A nanobody against a possible ThiS protein

An aspartate on a helix is the landmark of this site on a possible ThiS protein from Actinomycetota. Just past it, a leucine and a phenylalanine lead toward a patch of valine-rich strands. The binder was a 125-residue nanobody, numbered here sequentially rather than by an antibody scheme. All structures and binding outcomes below were computed, and none was measured.

Target sequence: MIVVVNEQQVEVDEQTTIAALLDSLGFGDRGIAVALNFSVLPRSDWATKICELRKPVRLEVVTAVQGG

Starting nanobody: EVQLLESGGGLVQPGGSLRLSCAASGRTDSVGAMGWFRQAPGKGREFVATINLIRGRAYYGDSVKGRFTISRDNSKNTAYLQMNSLRAEDTAVYYCAAYSLGSGGSLSYDLNLYWGQGTQVTVSS

Structure prediction before any mutation:
């Protein structure tokens, strides 16, 4: 199954969770925020399996902002 | 600008074992994960395994769980794939992959995917 993460197409095991997917791509578990299909995804929802998501799956991962 | 050098492929009998290595060079400080995909003749590329190089957690495709183990040696920028209980269905070209995270602008990440040239694994009786 193909998902888009930061505009990169990646093949994933669709039984994995969002948290596991991000970890498998080398993202850390702190200092990041995630949007799913243009909506901010709270960390409590990162346990959601990819197979449970409406296709297409688009994730945007961003760095936590240091204040000004 | 990451180069991947695979080694360890070859011919092995069913039930046998092989260990693949993938050494990363170049701008490796931004590589956060490494893994393997494989492609058998006439088939699409199949996910085999990945490992997070920072946290050390490994992930496996269903077809290889319990038989393959991925590990890393960060001092050598190298990932290893131990393949046990090999079957004819494991015959494929195995491609090392590396995931690099760079700055994608102010708050974003650039996720880049790099591939090795592949190493042939043949399981034949």

In the starting model, CDR2 gathered around that aspartate, target D23, with hydrogen bonds from binder N52 and Y59 and a salt bridge from R55. Binder A33 and Y99 lay against target L25, while CDR3 reached across F27 to the strands. Mutations always refer to the binder. Each trial was built on and compared with the reference, the best design up to that point.

1. Binding after Y59H and L111Q was predicted to be worse than that of the reference. Y59 in CDR2 had covered target A20, D23 and S24, and L111 in CDR3 had rested on target V5 and Q8. The variant could not be placed reliably. A smaller ring and a polar amide could each have weakened the packing.

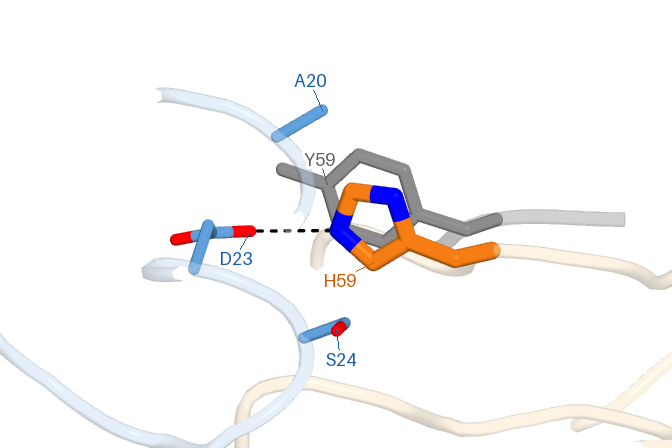
Y59H beside target A20, D23 and S24, with the old side chain gray, the new one orange and target residues blue. In every panel, a dashed line is a polar contact in that particular model; the text follows the consensus of the predictions, so the two can differ.

2. With Y99F and L113F, both in CDR3, the modelled association was disfavored relative to the reference. Y99 had leaned on target L25, and L113 had only grazed target Q8. One mutation removed a hydroxyl and the other added bulk, but without a dependable model of the complex their effects could not be separated.

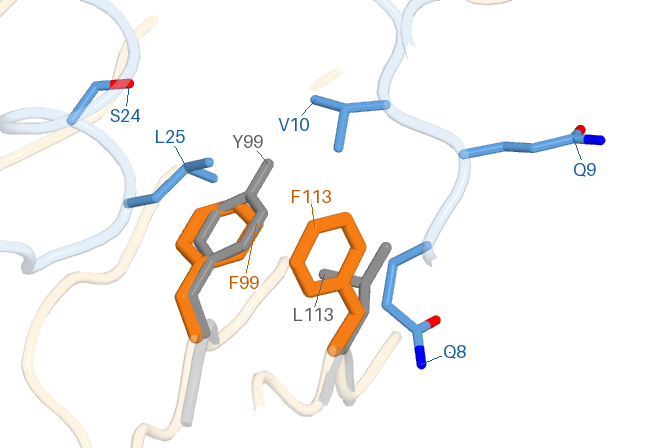
L113F and Y99F with target Q8, Q9, V10, S24 and L25.

3. The Y109W variant was predicted to bind about as strongly as the reference and was not kept. This CDR3 position retained its hydrogen bonds to target N6 and T63 and its packing on F27 and V62. It lost target I32 and V61, while binder L101 picked up target G26. The larger ring apparently fitted without adding anything overall.

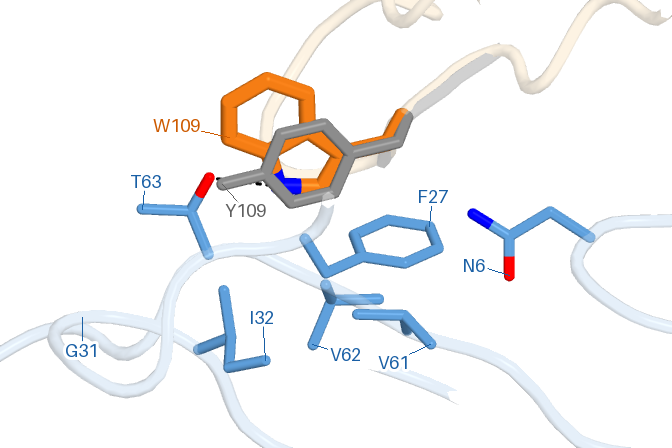
Y109W among target N6, F27, I32, V61, V62 and T63.

4. Predicted affinity declined with L101M and L111I. In CDR3, L101 had packed against target F27, and L111 against V5 and Q8. Both replacements were hydrophobic, yet no trustworthy pose emerged, suggesting that shape mattered at one or both positions.

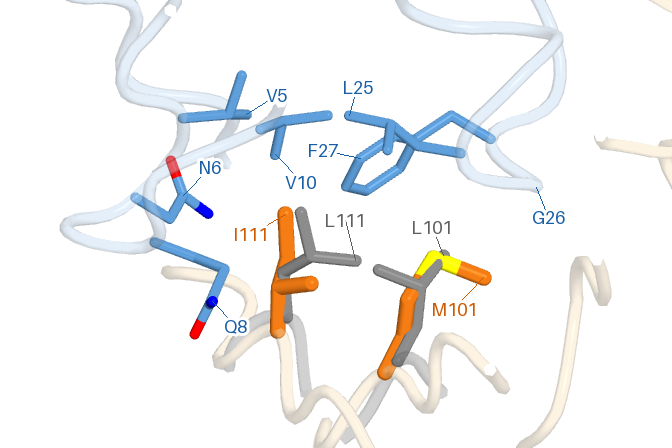
L111I and L101M with target V5, Q8, L25, G26 and F27.

5. After G32N and Y99L, computed binding was weaker than that of the reference. G32 in CDR1 had just brushed target G26, and Y99 had met L25. Asparagine may have lacked room, or leucine may have been a poor substitute for a flat ring, but the placement was too uncertain to tell.

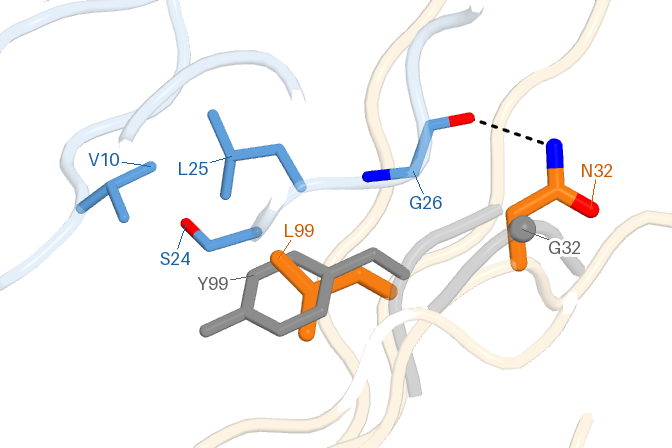
Y99L and G32N near target V10, S24, L25 and G26.

6. For the binder carrying Y99F and L107S, the predicted association was favored, and it became the reference. F99 still packed on target L25, which needs no hydroxyl. In CDR3, S107 gave up leucine's contact with target V65 but kept the main-chain pairing with T63 and added another backbone hydrogen bond there. Binder F47 gained packing on target E11 and L111 a backbone bond to Q8, while Y109 lost its bond to T63. Neither mutation could be credited alone, though L113F now looked the likelier liability in trial 2.

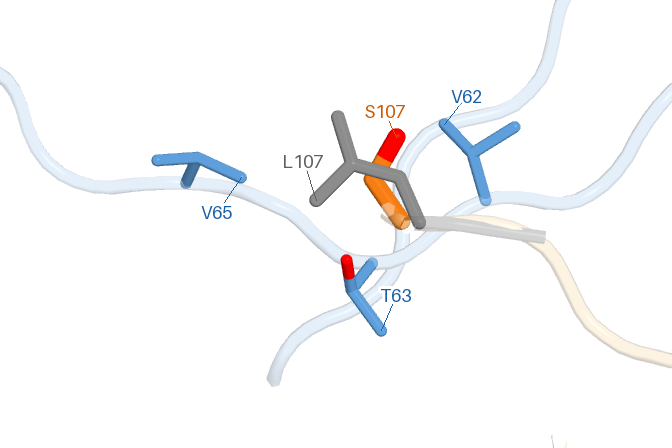
L107S alongside target V62, T63 and V65.

7. The A33G and R57D variant was expected to bind far less strongly, and it had no convincing pose. A33 in CDR1 had put its methyl against target L25, and R57 in CDR2 had been at the edge of target D23. Removing that methyl and bringing a negative charge near the aspartate were both plausible costs.

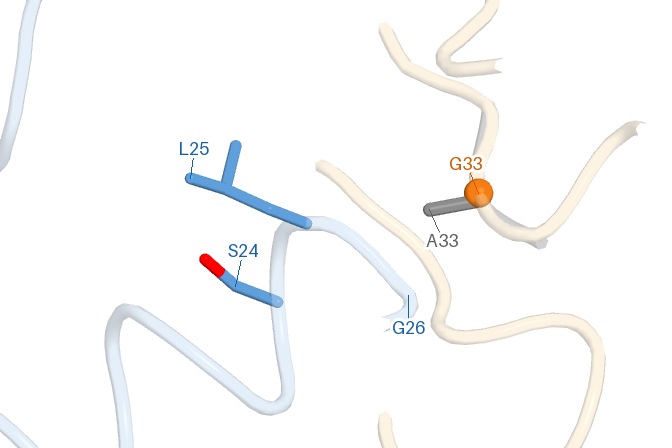
A33G, laid onto the earlier design's pose, with target S24, L25 and G26.

8. Modelled affinity improved with L101I and S107K, and both were carried forward. I101 touched target G26 as well as F27. K107 kept the main-chain pairing with target T63 and restored packing on V65, presumably through its aliphatic stem. That extra packing may have outweighed the loss of serine's additional bond to T63 and of a bond from binder R55 to the target F27 backbone.

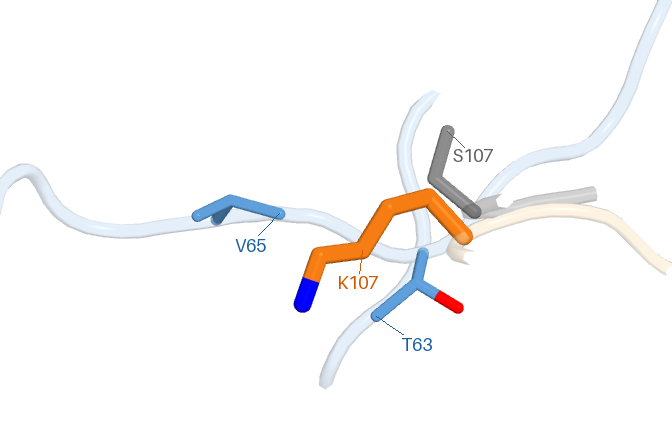
S107K next to target T63 and V65.

9. Binding after R57S and Y59F was predicted to fall below that of the reference. F59 still covered target A20, D23 and S24 but had no hydroxyl to offer D23. S57 made a new hydrogen bond to that aspartate, while binder N52 lost its packing against it. The new bond apparently did not make up for the missing hydroxyl, the missing positive charge, or both.

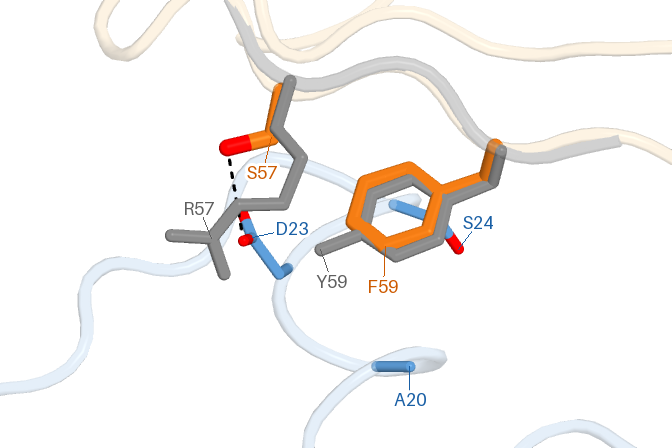
Y59F and R57S facing target A20, D23 and S24.

10. With N52K and I101Y, the computed association was heavily disfavored. N52 had hydrogen-bonded to both the side chain and the backbone of target D23, and I101 had fitted against G26 and F27. No credible complex was found. Lysine's charge suits an aspartate, but its length probably could not reproduce the short amide's bonds, and tyrosine may have crowded the target loop.

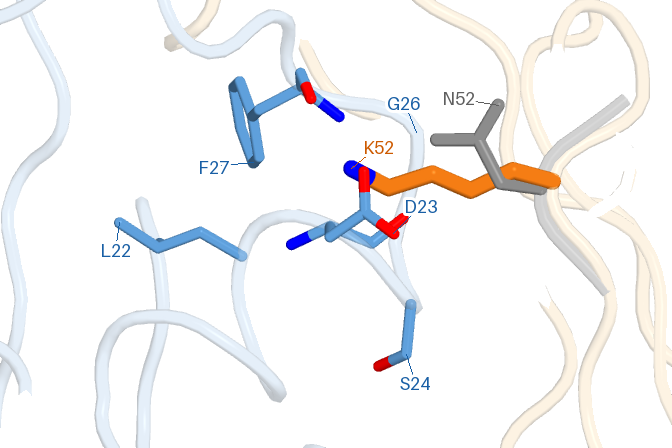
N52K, laid onto the earlier design's pose, with target L22, D23, S24, G26 and F27.

11. The T50I and Y59G variant was predicted to bind less strongly, and it docked differently. T50 in CDR2 had skimmed target S24, whereas I50 packed on E7 and E60. G59 hardly reached target E7. Stripping the tyrosine from the helix may have released the original pose.

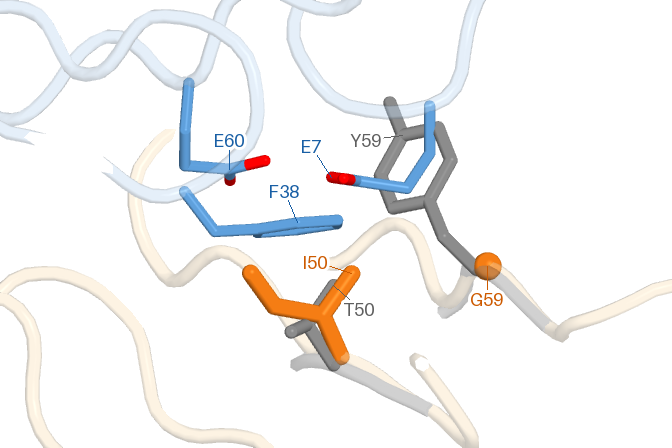
Y59G and T50I, with the old binder laid onto the new pose, near target E7, F38 and E60.

12. Predicted affinity dropped sharply with Y59T and L111V, and the binder's position became uncertain. Y59 had spanned the target helix, and L111 had packed on target V5 and Q8 with a backbone bond to Q8. Threonine kept a hydroxyl and valine stayed nonpolar, but both probably lacked the reach.

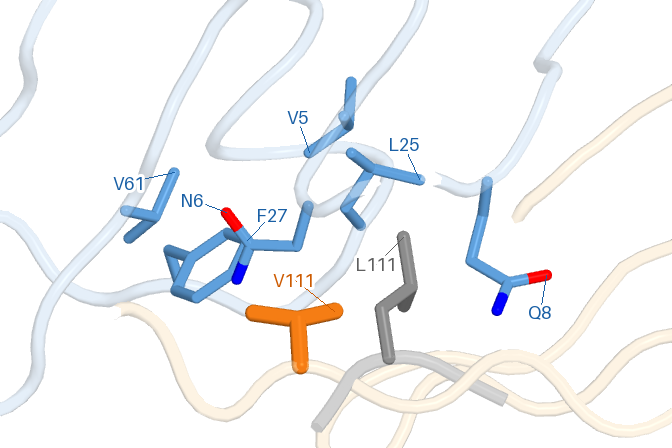
L111V with target V5, N6, Q8, L25, F27 and V61.

13. After R55Y alone, modelled binding was worse than that of the reference. The arginine had formed salt bridges with target D23 and D29, both of which the tyrosine merely brushed. Binder R57 took up a salt bridge to D23, and Y109 gained packing on target T63, without making good the loss. This acidic pair appeared to want a long, positively charged partner at 55.

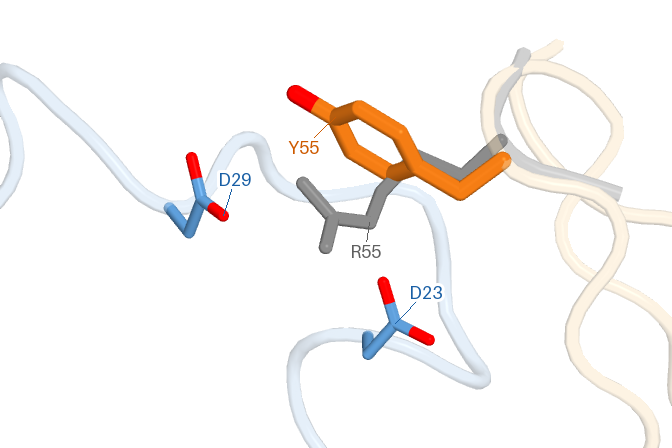
R55Y near target D23 and D29.

14. For the binder with G102R and Y109L, the predicted association was favored, giving a new reference. Position 102 in CDR3 had no persistent target contact before or after. L109 kept the backbone bond to target N6 and the packing on F27, V61 and V62, exchanging I32 for T63. Binder K107 gained a further backbone bond to T63. A compact side chain may have let the loop settle against the strand, though an indirect effect of R102 remained possible.

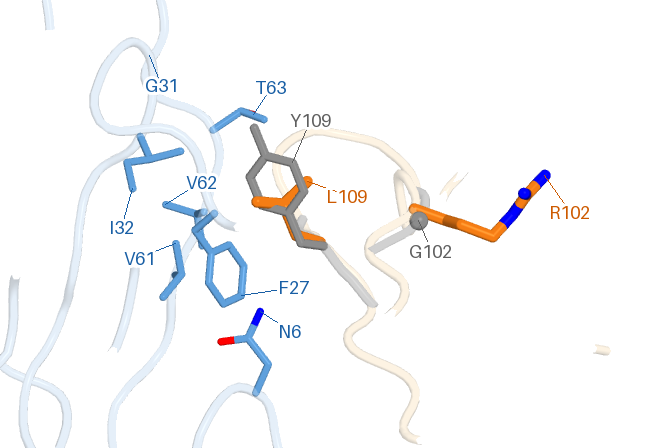
Y109L and G102R with target N6, F27, I32, V61, V62 and T63.

15. The F99Y and L109Y variant, with both original tyrosines restored, was expected to bind much less strongly. Y99 still met target L25, and Y109 regained I32 and a hydrogen bond to T63. However, binder F47 lost target V12, and binder D62 and K107 lost backbone bonds to target D13 and T63, respectively. Locally sensible contacts seemed to come at the expense of the wider fit. Since R102 was still present, it was evidently not enough by itself.

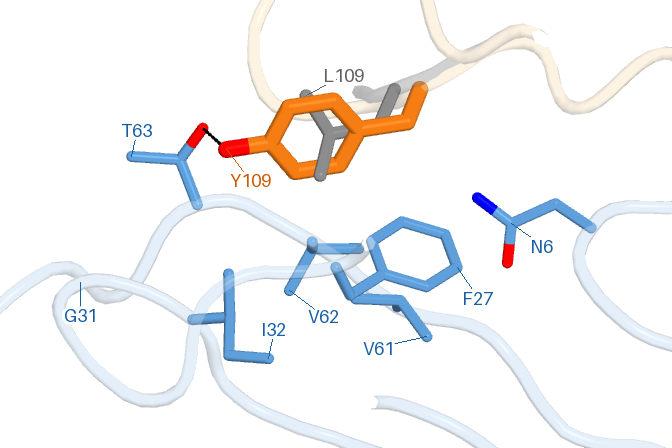
L109Y among target N6, F27, I32, V61, V62 and T63.

16. Computed affinity improved with L113I, which joined the reference. Both leucine and isoleucine packed on target Q8, so the contacts did not explain the gain. Branching nearer the backbone may have steadied this end of CDR3.

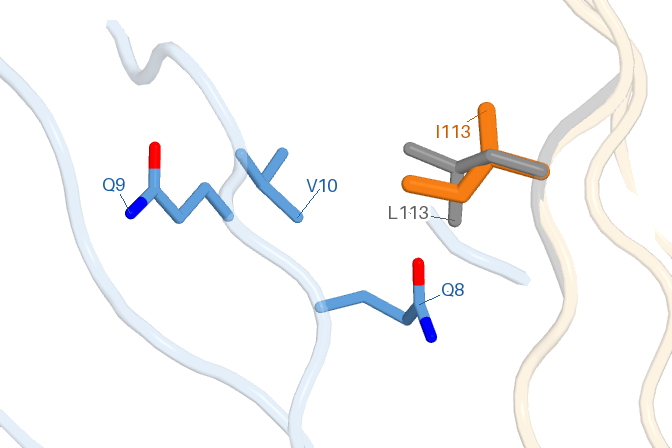
L113I beside target Q8, Q9 and V10.

17. Binding after I113H was predicted to be far worse than that of the reference. Histidine made only glancing contact with target Q8 and Q9, and binder F47 lost its packing on target V12. Together with trial 2, this suggested that a branched aliphatic side chain sat against the glutamine better than a ring did.

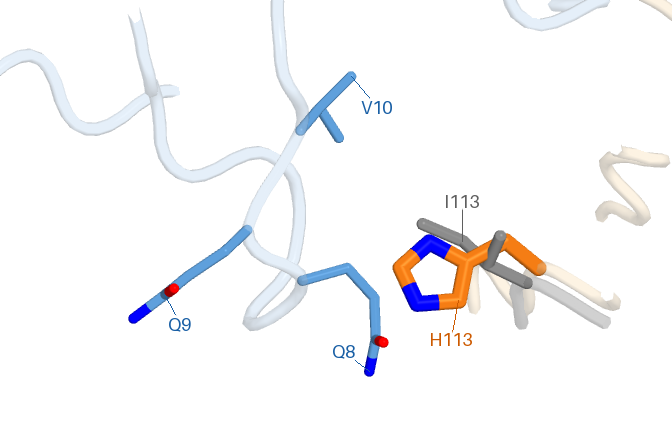
I113H beside target Q8, Q9 and V10.

18. With T50Y, the modelled association was strongly disfavored, and no reliable pose remained. Threonine had made only slight contact with target S24, but that need not mean there was space to fill. Both larger residues tried here accompanied a changed or uncertain pose, consistent with a tight spot beside the helix.

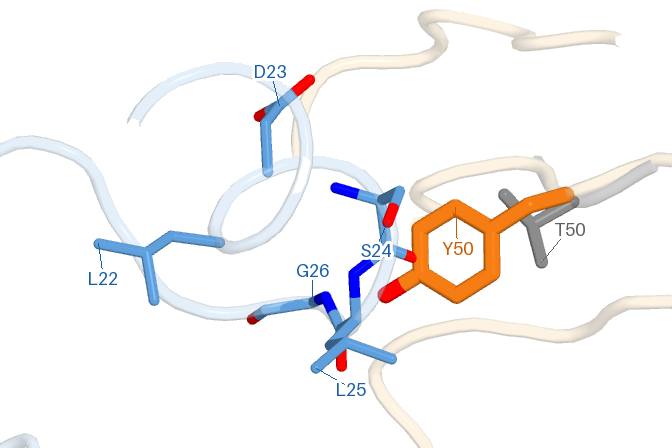
T50Y, laid onto the earlier design's pose, with target L22, D23, S24, L25 and G26.

19. The S106F and K107R variant was predicted to bind about as strongly as the reference and was not adopted. In CDR3, S106 had grazed target T63, whereas F106 found no stable partner. R107 kept the backbone bonds to T63, added a bond to that residue's main chain and packed on target V65. The extra contacts brought no net benefit.

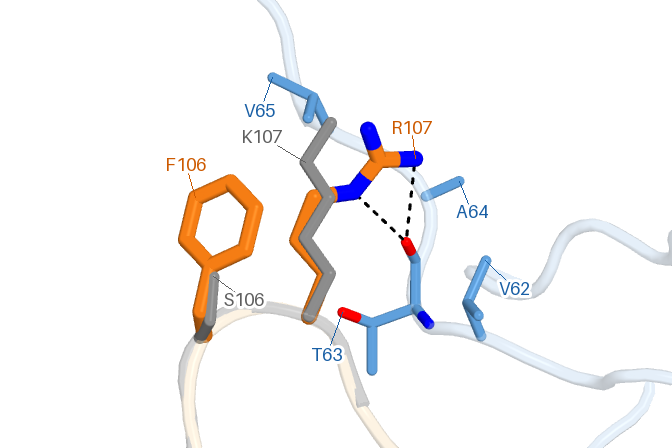
K107R and S106F along target V62, T63, A64 and V65.

The best design overall came from trial 16 and carried Y99F, L101I, G102R, S107K in place of the original leucine, Y109L and L113I, all in CDR3. It was predicted to bind far better than the start, with a confidently modelled interface.

Final nanobody: EVQLLESGGGLVQPGGSLRLSCAASGRTDSVGAMGWFRQAPGKGREFVATINLIRGRAYYGDSVKGRFTISRDNSKNTAYLQMNSLRAEDTAVYYCAAFSIRSGGSKSLDLNIYWGQGTQVTVSS

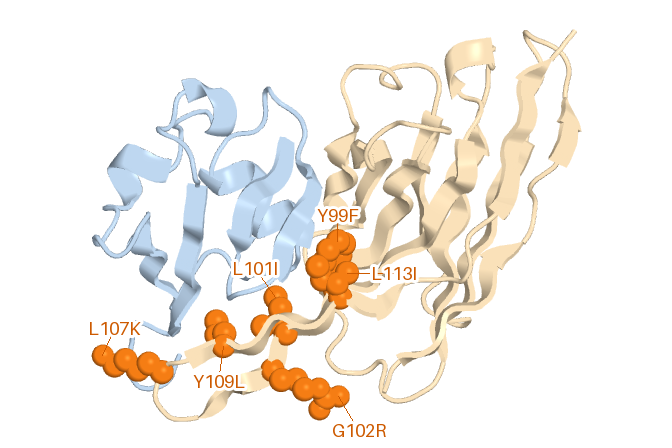
The final complex, with the target pale blue, the binder pale orange and side chains that differ from the start as orange spheres.

On the helix side, the predictions favored precise polar partners for target D23: a short amide at binder 52, a tyrosine at 59 that also covered the helix, and an arginine at 55 that also reached target D29. Small residues at 33 and 50 suited the close approach to target L25 and S24.

Across the rest of the site they favored well-fitted hydrophobic side chains: F99 on target L25, I101 on G26 and F27, L109 on F27 and V61 to T63, L111 on V5 and Q8, and I113 on Q8. Position 107 paired with target T63 through its main chain and accepted several side chains, while framework F37 and F47 lay on target E11, with F47 extending to V12 and D13.

The clearest things to avoid, from single mutations, were a tyrosine in place of the charge at 55, a bulky ring at 50 and histidine at 113. Paired mutations also argued, less directly, against replacing N52, Y59 or L111 and against restoring tyrosines at both 99 and 109.